The target is a DUF1801 domain-containing protein from Sphingomonadaceae.

Target sequence: MSETSNIPEGVRKVFDSYPDSVSHRLYKLRRWILEVADADERIGIIEESLKWGQPSYAPAVTKSGTAVRIDTHCAVEESCALYVHCGTSLVARWRDIYGGLAFDGNRAVIFDPAQPLPKAIVHHCIAMAFTYRLPA

Starting binder: LEFFKRLFRKMRRVGPAGAEPYFNIFDAHFQKLSREERLEVIEAVKKVNKEEGYKDYIDETIEYLEDLVN

Structure prediction before any mutation:
């Protein structure tokens, strides 16, 4: 089984269009997104698509949460970021818990390319997004 | 009604990186509406997205608005 063997052609092309270092980190975010969904039955099947040319991941069957998109962020050269809809409370909650990270408004958390991606933090942020519609 | 459609069209044009200020204005006024008025706005913006060229990114905004109808 290979996560890349099931990747939609259009999404794969977007990943492969970035510089190698950025692409590697974005593929890691993709892997963690799929791991979070696989670990929690409430999330279910993840629809992988492009939204505005950005890889987008949503619990489209269960509707347990809201979509997460991944891309670079213009504020930090060669960064990667998790994006959510700016109307959600997700970024505000992420900022409250993880005040040391960089954020953009109510729509993104930005990961510095000079630092390793913080796996536990990233997993938690993804899980919060994918369970956003579930009761507290 | 035309106020919400105008803001929605602007969000559609500028994309996710530019949409947040317009969304904030939209949301502030949307929150003041009755449930029936919210449903009317949702129907109108869905029609805009269907008839004026579908934009996939803005479906997340429609989902957000639908969540607020309850």
């Amino acid at each position: 089984m290979s996560e890349t063997s099931n990747i939609p052609e259009g999404v794969r092309k977007v990943f492969d269009s970035y510089p190698d270092s950025v692409s590697h980190r974005l593929y890691k975010l993709r892997r963690w997104i799929l791991e979070v969904a696989d670990a929690d039955e409430r999330i279910g099947i993840i629809e992988e698509s492009l939204k505005w040319g950005q890889p987008s991941y949503a619990p489209a069957v269960t509707k347990s949460g809201t979509a997460v998109r991944i891309d670079t962020h213009c504020a930090v050269e060669e960064s990667c970021a998790l994006y959510v809809h700016c109307g959600t409370s997700l970024v505000a909650r992420w900022r409250d818990i993880y005040g040391g990270l960089a954020f953009d408004g109510n729509r993104a958390v930005i990961f510095d390319p000079a630092q390793p991606l913080p796996k536990a933090i990233v997993h938690h942020c993804i899980a919060m997004a994918f369970t956003y519609r579930l009761p507290a | 009604l035309e106020f919400f459609k105008r803001l929605f069209r602007k969000m559609r044009r500028v994309g996710p990186a530019g949409a947040e200020p317009y969304f904030n204005i939209f949301d502030a006024h949307f929150q003041k509406l009755s449930r029936e008025e919210r449903l009317e706005v949702i129907e109108a913006v869905k029609k805009v997205n269907k008839e004026e060229g579908y934009k996939d990114y803005i479906d997340e905004t429609i989902e957000y608005l639908e969540d607020l109808v309850n």

All structures and binding effects described here come from computation, not from measurement.

For the R12I mutant, the predicted verdict is detrimental. Arg12, in the binder's first helix, only grazes the target's Trp52, and with isoleucine in its place the model cannot settle on a reliable bound arrangement. A short, branched hydrocarbon lacks arginine's reach and charge, but so faint an original contact does little to explain the loss. The starting binder remains the current lead.

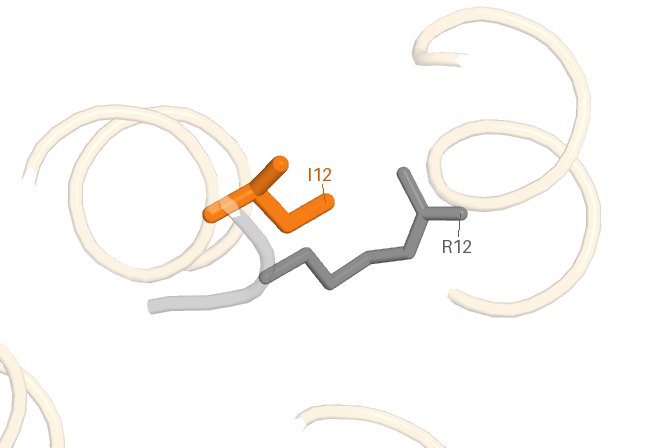
Close-up of R12I, with the old side chain in gray and the new one in orange; target residues, blue in these views, are too distant to appear here. Only one of the repeated predictions is pictured each time, with dashes for its possible hydrogen bonds; the text follows the consensus of the predictions, so the two can differ.

When Y64T goes into the binder, predicted affinity for the target rises. Tyr64, in the fourth helix, rests against the target's loop residues His85 and Gly87. Threonine keeps both contacts and adds a hydrogen bond to His85. A small side chain with a hydroxyl near the backbone probably fits this loop more comfortably than a large ring does. This mutant becomes the current lead.

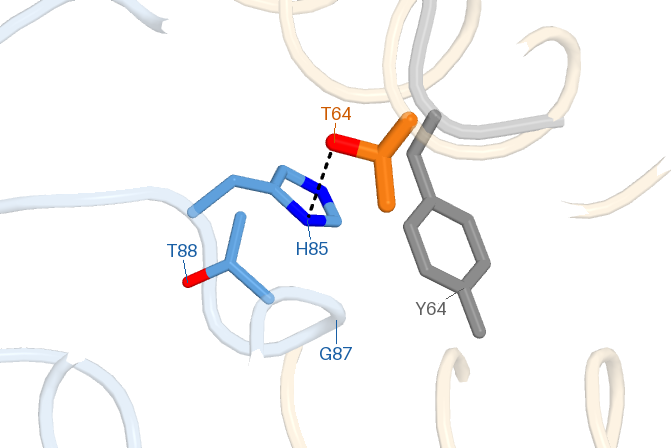
Y64T beside the target's His85, Gly87 and Thr88.

Once D67N is introduced, the modelled interaction weakens. Asp67, near the end of the binder's fourth helix, lies against the target's Arg133 and forms a salt bridge with it. Asparagine only brushes Arg133 and the neighboring Tyr132. Since the two side chains are nearly the same shape, the missing negative charge is the likely cause, and Asp67 stays.

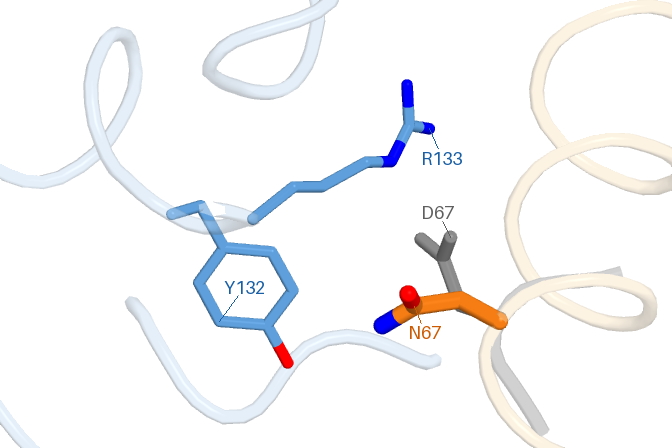
D67N with the target's Tyr132 and Arg133.

The computed verdict on D27R is beneficial. Asp27, in the binder's second helix, has no lasting contact with the target, whereas arginine reaches across and hydrogen bonds to the backbone of the target's Gly87. Glycine leaves its backbone accessible, and a long hydrogen bond donor seems well suited to exploit that. The edit joins Y64T in the current lead.

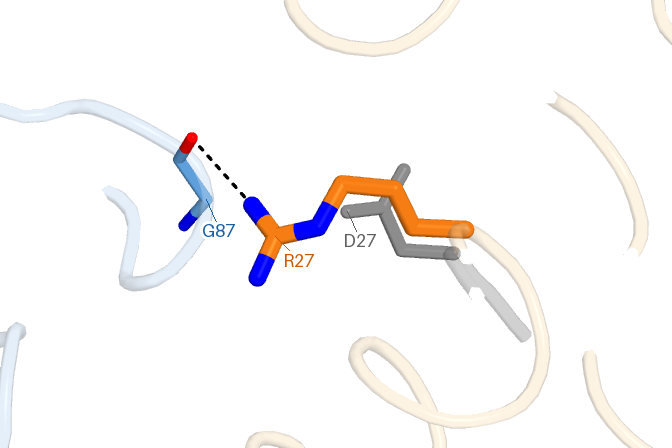
D27R and the target's Gly87.

With Y57E in the binder, affinity is predicted to rise. Tyr57, at the start of the fourth helix, leans on the target's Trp52. Glutamate keeps that contact, also lies against the target's Lys51 and hydrogen bonds to the Trp52 backbone, a partner the binder's Asp56 gives up. Asp56 takes over the salt bridge to Lys51 from the binder's Asp59, and the binder's Ile58 comes onto Trp52, while Pro16 replaces Glu60 against the target's Arg69. An acid beside a lysine and an available backbone group makes chemical sense, though the gain may belong to the whole rearrangement. The edit is carried forward.

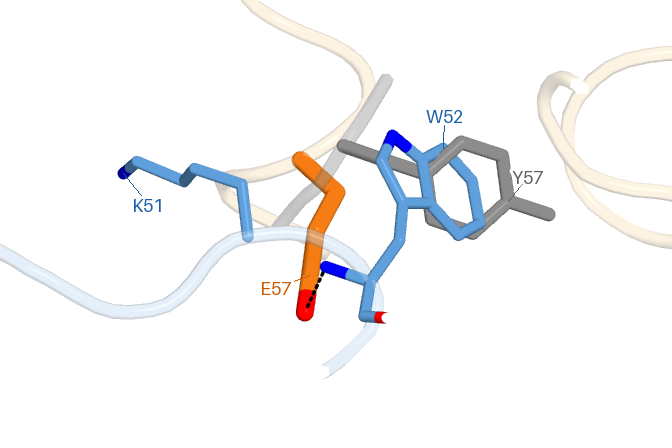
Y57E next to the target's Lys51 and Trp52.

After F23L is introduced, the predicted interaction weakens sharply. Phe23, in the binder's second helix, covers the target's His85, Cys86 and Gly87, but leucine reaches only Cys86. The binder's Pro16 and Asp67 also lose their close packing with the target's Arg69 and Arg133, respectively. Hydrophobicity alone appears insufficient here: a broad, flat ring can span this stretch of loop in a way that leucine cannot. Phe23 is retained.

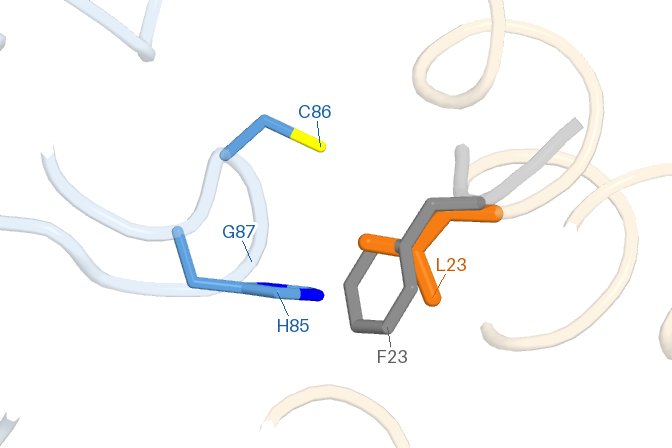
F23L against the target's His85, Cys86 and Gly87.

The L33A mutant is predicted to be inconsequential. Position 33 lies in a binder loop, and neither leucine nor alanine makes a persistent contact with the target. The binder's Pro16 slips off the target's Arg69 with no evident cost, which suggests that this contact matters little. The current lead is unchanged.

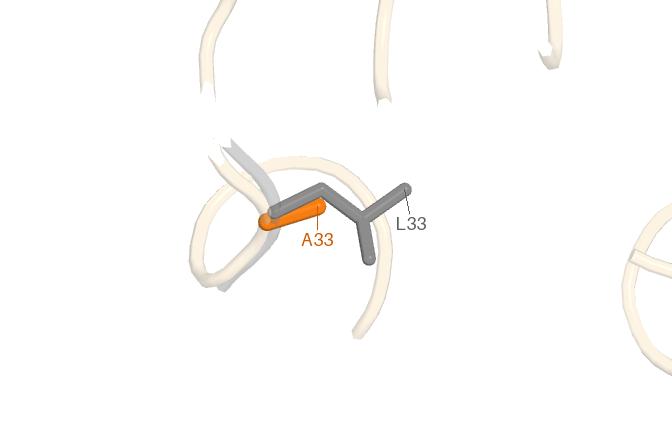
L33A, with no target residue near enough to be drawn.

When K55E is put into the binder, computed affinity falls steeply. Lys55, in the loop before the fourth helix, lies against the target's Trp52, while glutamate finds no stable partner. The binder's Glu57 loses both its contact with the target's Lys51 and its hydrogen bond to the Trp52 backbone, and Pro16 leaves the target's Arg69. New bonds from the binder's Glu60 to Arg69 and Thr64 to the target's His85 do not compensate. One plausible reading is that another acid, just ahead of the binder's Asp56, Glu57, Asp59 and Glu60, unsettles an already negative segment. Lys55 stays.

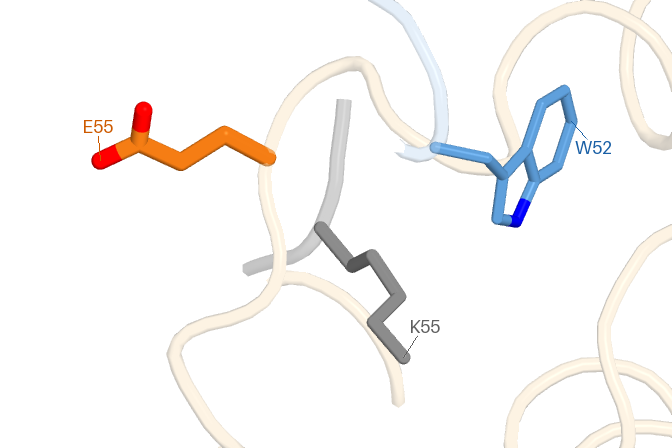
K55E near the target's Trp52.

Once E57Y and T64Y are introduced together, restoring both original tyrosines, the modelled interaction becomes much weaker. In the current lead, Glu57 engages the target's Lys51 and Trp52, and Thr64 sits on the target's His85 and Gly87. The double mutant yields no dependable placement on the target, so there are no new contacts to compare. The result agrees with the earlier single edits, but the loss cannot be divided between the two positions. Neither edit is kept.

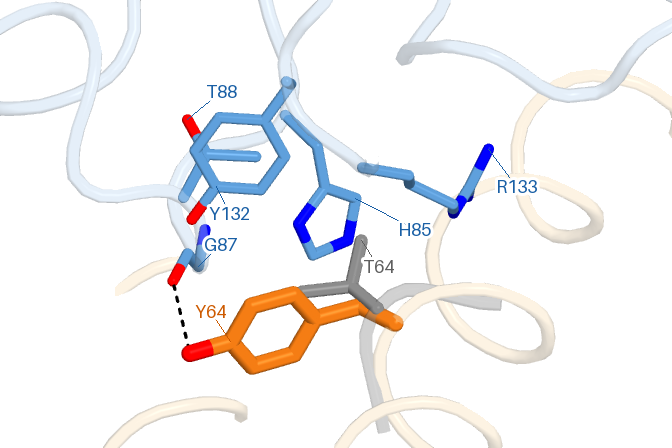
T64Y, one of the two edits, with the target's His85, Gly87, Thr88, Tyr132 and Arg133.

For the mutant combining A19Q and E40K, the predicted verdict is beneficial. Ala19, in the binder's second helix, has no regular partner, whereas glutamine extends far enough to hydrogen bond with the target's His85. Position 40, in the third helix, stays clear of the target as either glutamate or lysine, and the binder's Pro16 again leaves the target's Arg69. The new hydrogen bond is the more visible explanation, but the charge reversal could act indirectly, and neither edit is tested alone. Both enter the current lead.

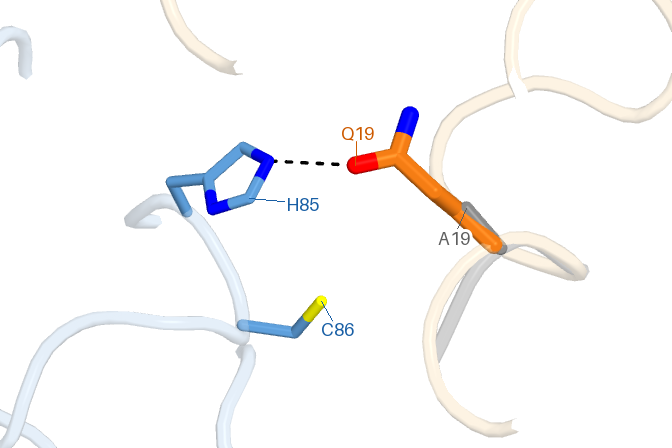
A19Q beside the target's His85 and Cys86.

When A17E is added to the binder, expected affinity falls. Ala17, in the loop before the second helix, sits at the edge of contact with the target's Arg107. Glutamate presses against that arginine but forms no salt bridge. Elsewhere, the binder's Glu60 trades a hydrogen bond to the target's Thr66 for a salt bridge to Arg69, and Glu57 gains a hydrogen bond from its backbone to the target's Trp52. These contacts do not explain the decline, but they show that placing an acid near an arginine is no guarantee of improvement. Ala17 is kept.

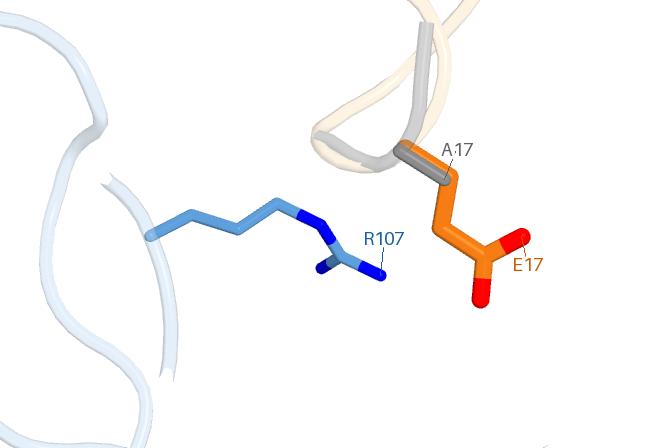
A17E and the target's Arg107.

With I58M introduced, the predicted interaction strengthens. Both isoleucine and methionine at this fourth-helix position pack against the target's Trp52. The surroundings shift: the binder's Arg12 settles onto Trp52 as Lys55 leaves it, the Glu57 backbone hydrogen bonds to it, and Asp59 forms a salt bridge with the target's Lys51, while Glu60 loses its bond to the target's Thr66. Flexible, unbranched methionine probably molds to the indole ring better and lets its neighbors close in. This mutant becomes the current lead.

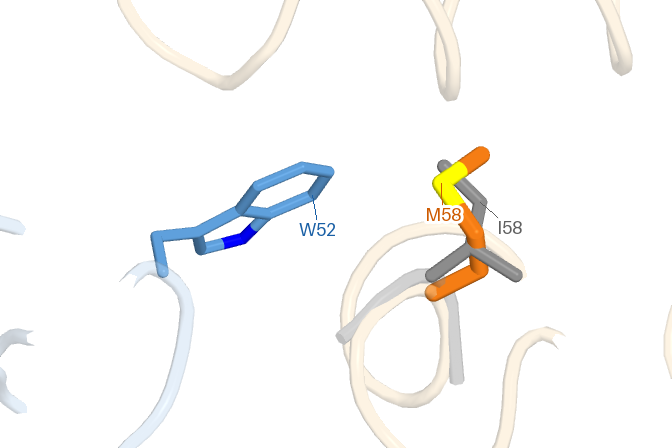
I58M against the target's Trp52.

Tried again on this newer lead, E57Y and T64Y together receive a computed verdict of strongly detrimental. The binder's Tyr57 still touches the target's Trp52, but lacks Glu57's hydrogen bonds to it and its contact with the target's Lys51. The binder's Asp59 and Glu60 lose their salt bridges to Lys51 as well, though Glu60 regains the target's Thr66. Tyr64 keeps the target's His85 but leaves Gly87, touching Thr88 and Tyr132 and hydrogen bonding to Thr66. Its wider reach apparently does not offset what the pair gives up, although the two edits again cannot be separated. Glu57 and Thr64 remain.

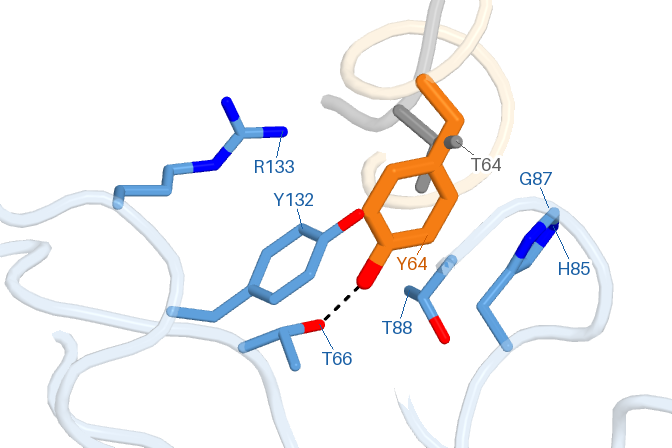
T64Y, one edit of the pair, among the target's Thr66, His85, Gly87, Thr88, Tyr132 and Arg133.

When D67P goes into the binder, modelled affinity drops. Proline loses Asp67's salt bridge and only skims the target's Arg133. Farther away, the binder's Asp56 and Glu57 come off the target's Lys51, and Glu57 loses its bond to the target's Trp52 backbone. Proline may also distort the end of the helix, but the failing it shares with asparagine is the lack of a charge to pair with Arg133. The edit is not adopted.

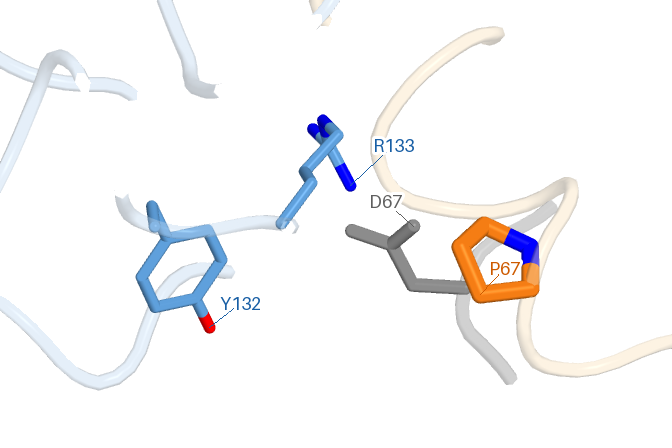
D67P with the target's Tyr132 and Arg133.

Once E60L is introduced, the interaction is predicted to weaken greatly. Glu60, in the binder's fourth helix, contacts the target's Lys51, Ala67 and His85, forming a salt bridge with the lysine. Leucine instead lies against the target's Lys51 and Arg69, unable to pair with either charge. The binder's Thr64 recovers its hydrogen bond to His85, but Arg12 and the Glu57 backbone disengage from the target's Trp52, and Phe23 leaves the target's Cys86. This basic patch appears to need an acid opposite it, so Glu60 stays.

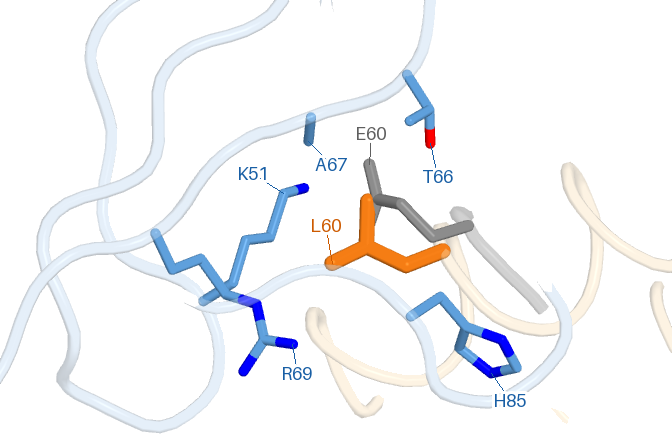
E60L among the target's Lys51, Thr66, Ala67, Arg69 and His85.

For T64L, the predicted verdict is detrimental. Leucine keeps the binder's contacts with the target's His85 and Gly87 and adds Thr88. The binder's Gln19 replaces Phe23 against the target's Cys86, and Asp56 gains a salt bridge to the target's Lys51, while Glu57 loses Lys51 and its bond to the target's Trp52 backbone. Like tyrosine, leucine is larger than threonine, and the extra bulk may nudge the binder out of its preferred seating. Threonine's hydrogen bond to His85 comes and goes between models, so size is perhaps the better explanation. Thr64 is retained.

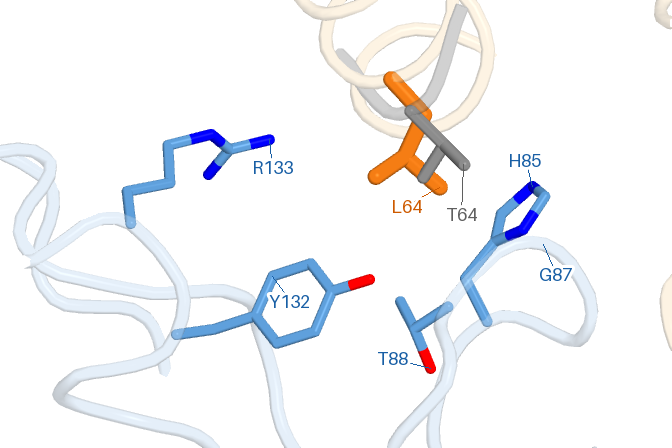
T64L with the target's His85, Gly87, Thr88, Tyr132 and Arg133.

The best design overall is the lead established by I58M, carrying A19Q, D27R, E40K, Y57E, I58M and Y64T. It is predicted to bind far better than the starting binder, with a confidently modelled interface.

Final binder: LEFFKRLFRKMRRVGPAGQEPYFNIFRAHFQKLSREERLKVIEAVKKVNKEEGYKDEMDETIETLEDLVN

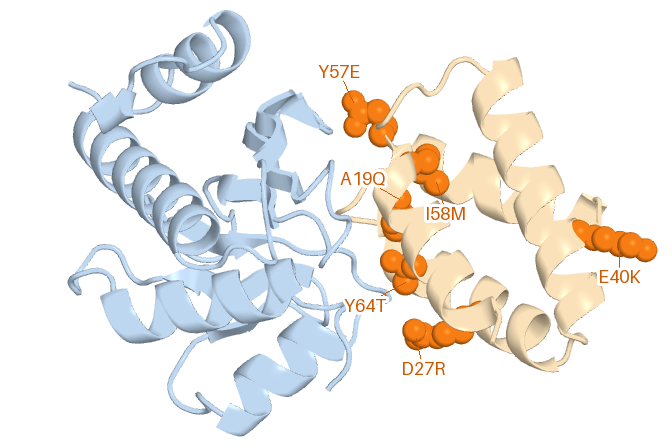
The whole final complex, with the target in pale blue, the binder in pale orange and the side chains that differ from the start as orange spheres.

The predictions favor a binder that covers the target's His85 to Gly87 loop with an aromatic ring at position 23, a small polar side chain at 64 and a long donor, arginine, at 27. Glutamine at 19 adds a hydrogen bond to His85, though its benefit is seen only together with Lys40. Around the target's Lys51 and Trp52, they favor glutamates at binder positions 57 and 60 and methionine at 58, with Arg12 and Lys55 left in place. The target's Arg133 calls for an acid at binder position 67. The binder's Pro16 on Trp52, Glu20 on Cys86 and Asn106, Asp56 and Asp59 at Lys51, Thr61 on His85 and Glu63 on Arg133 complete the modelled interface, but are never varied. The changes to avoid are removing the charge at 60 or 67, swapping the ring at 23 for leucine, adding bulk at 64, restoring tyrosine at 57, placing isoleucine at 12 and adding acids at 17 or 55.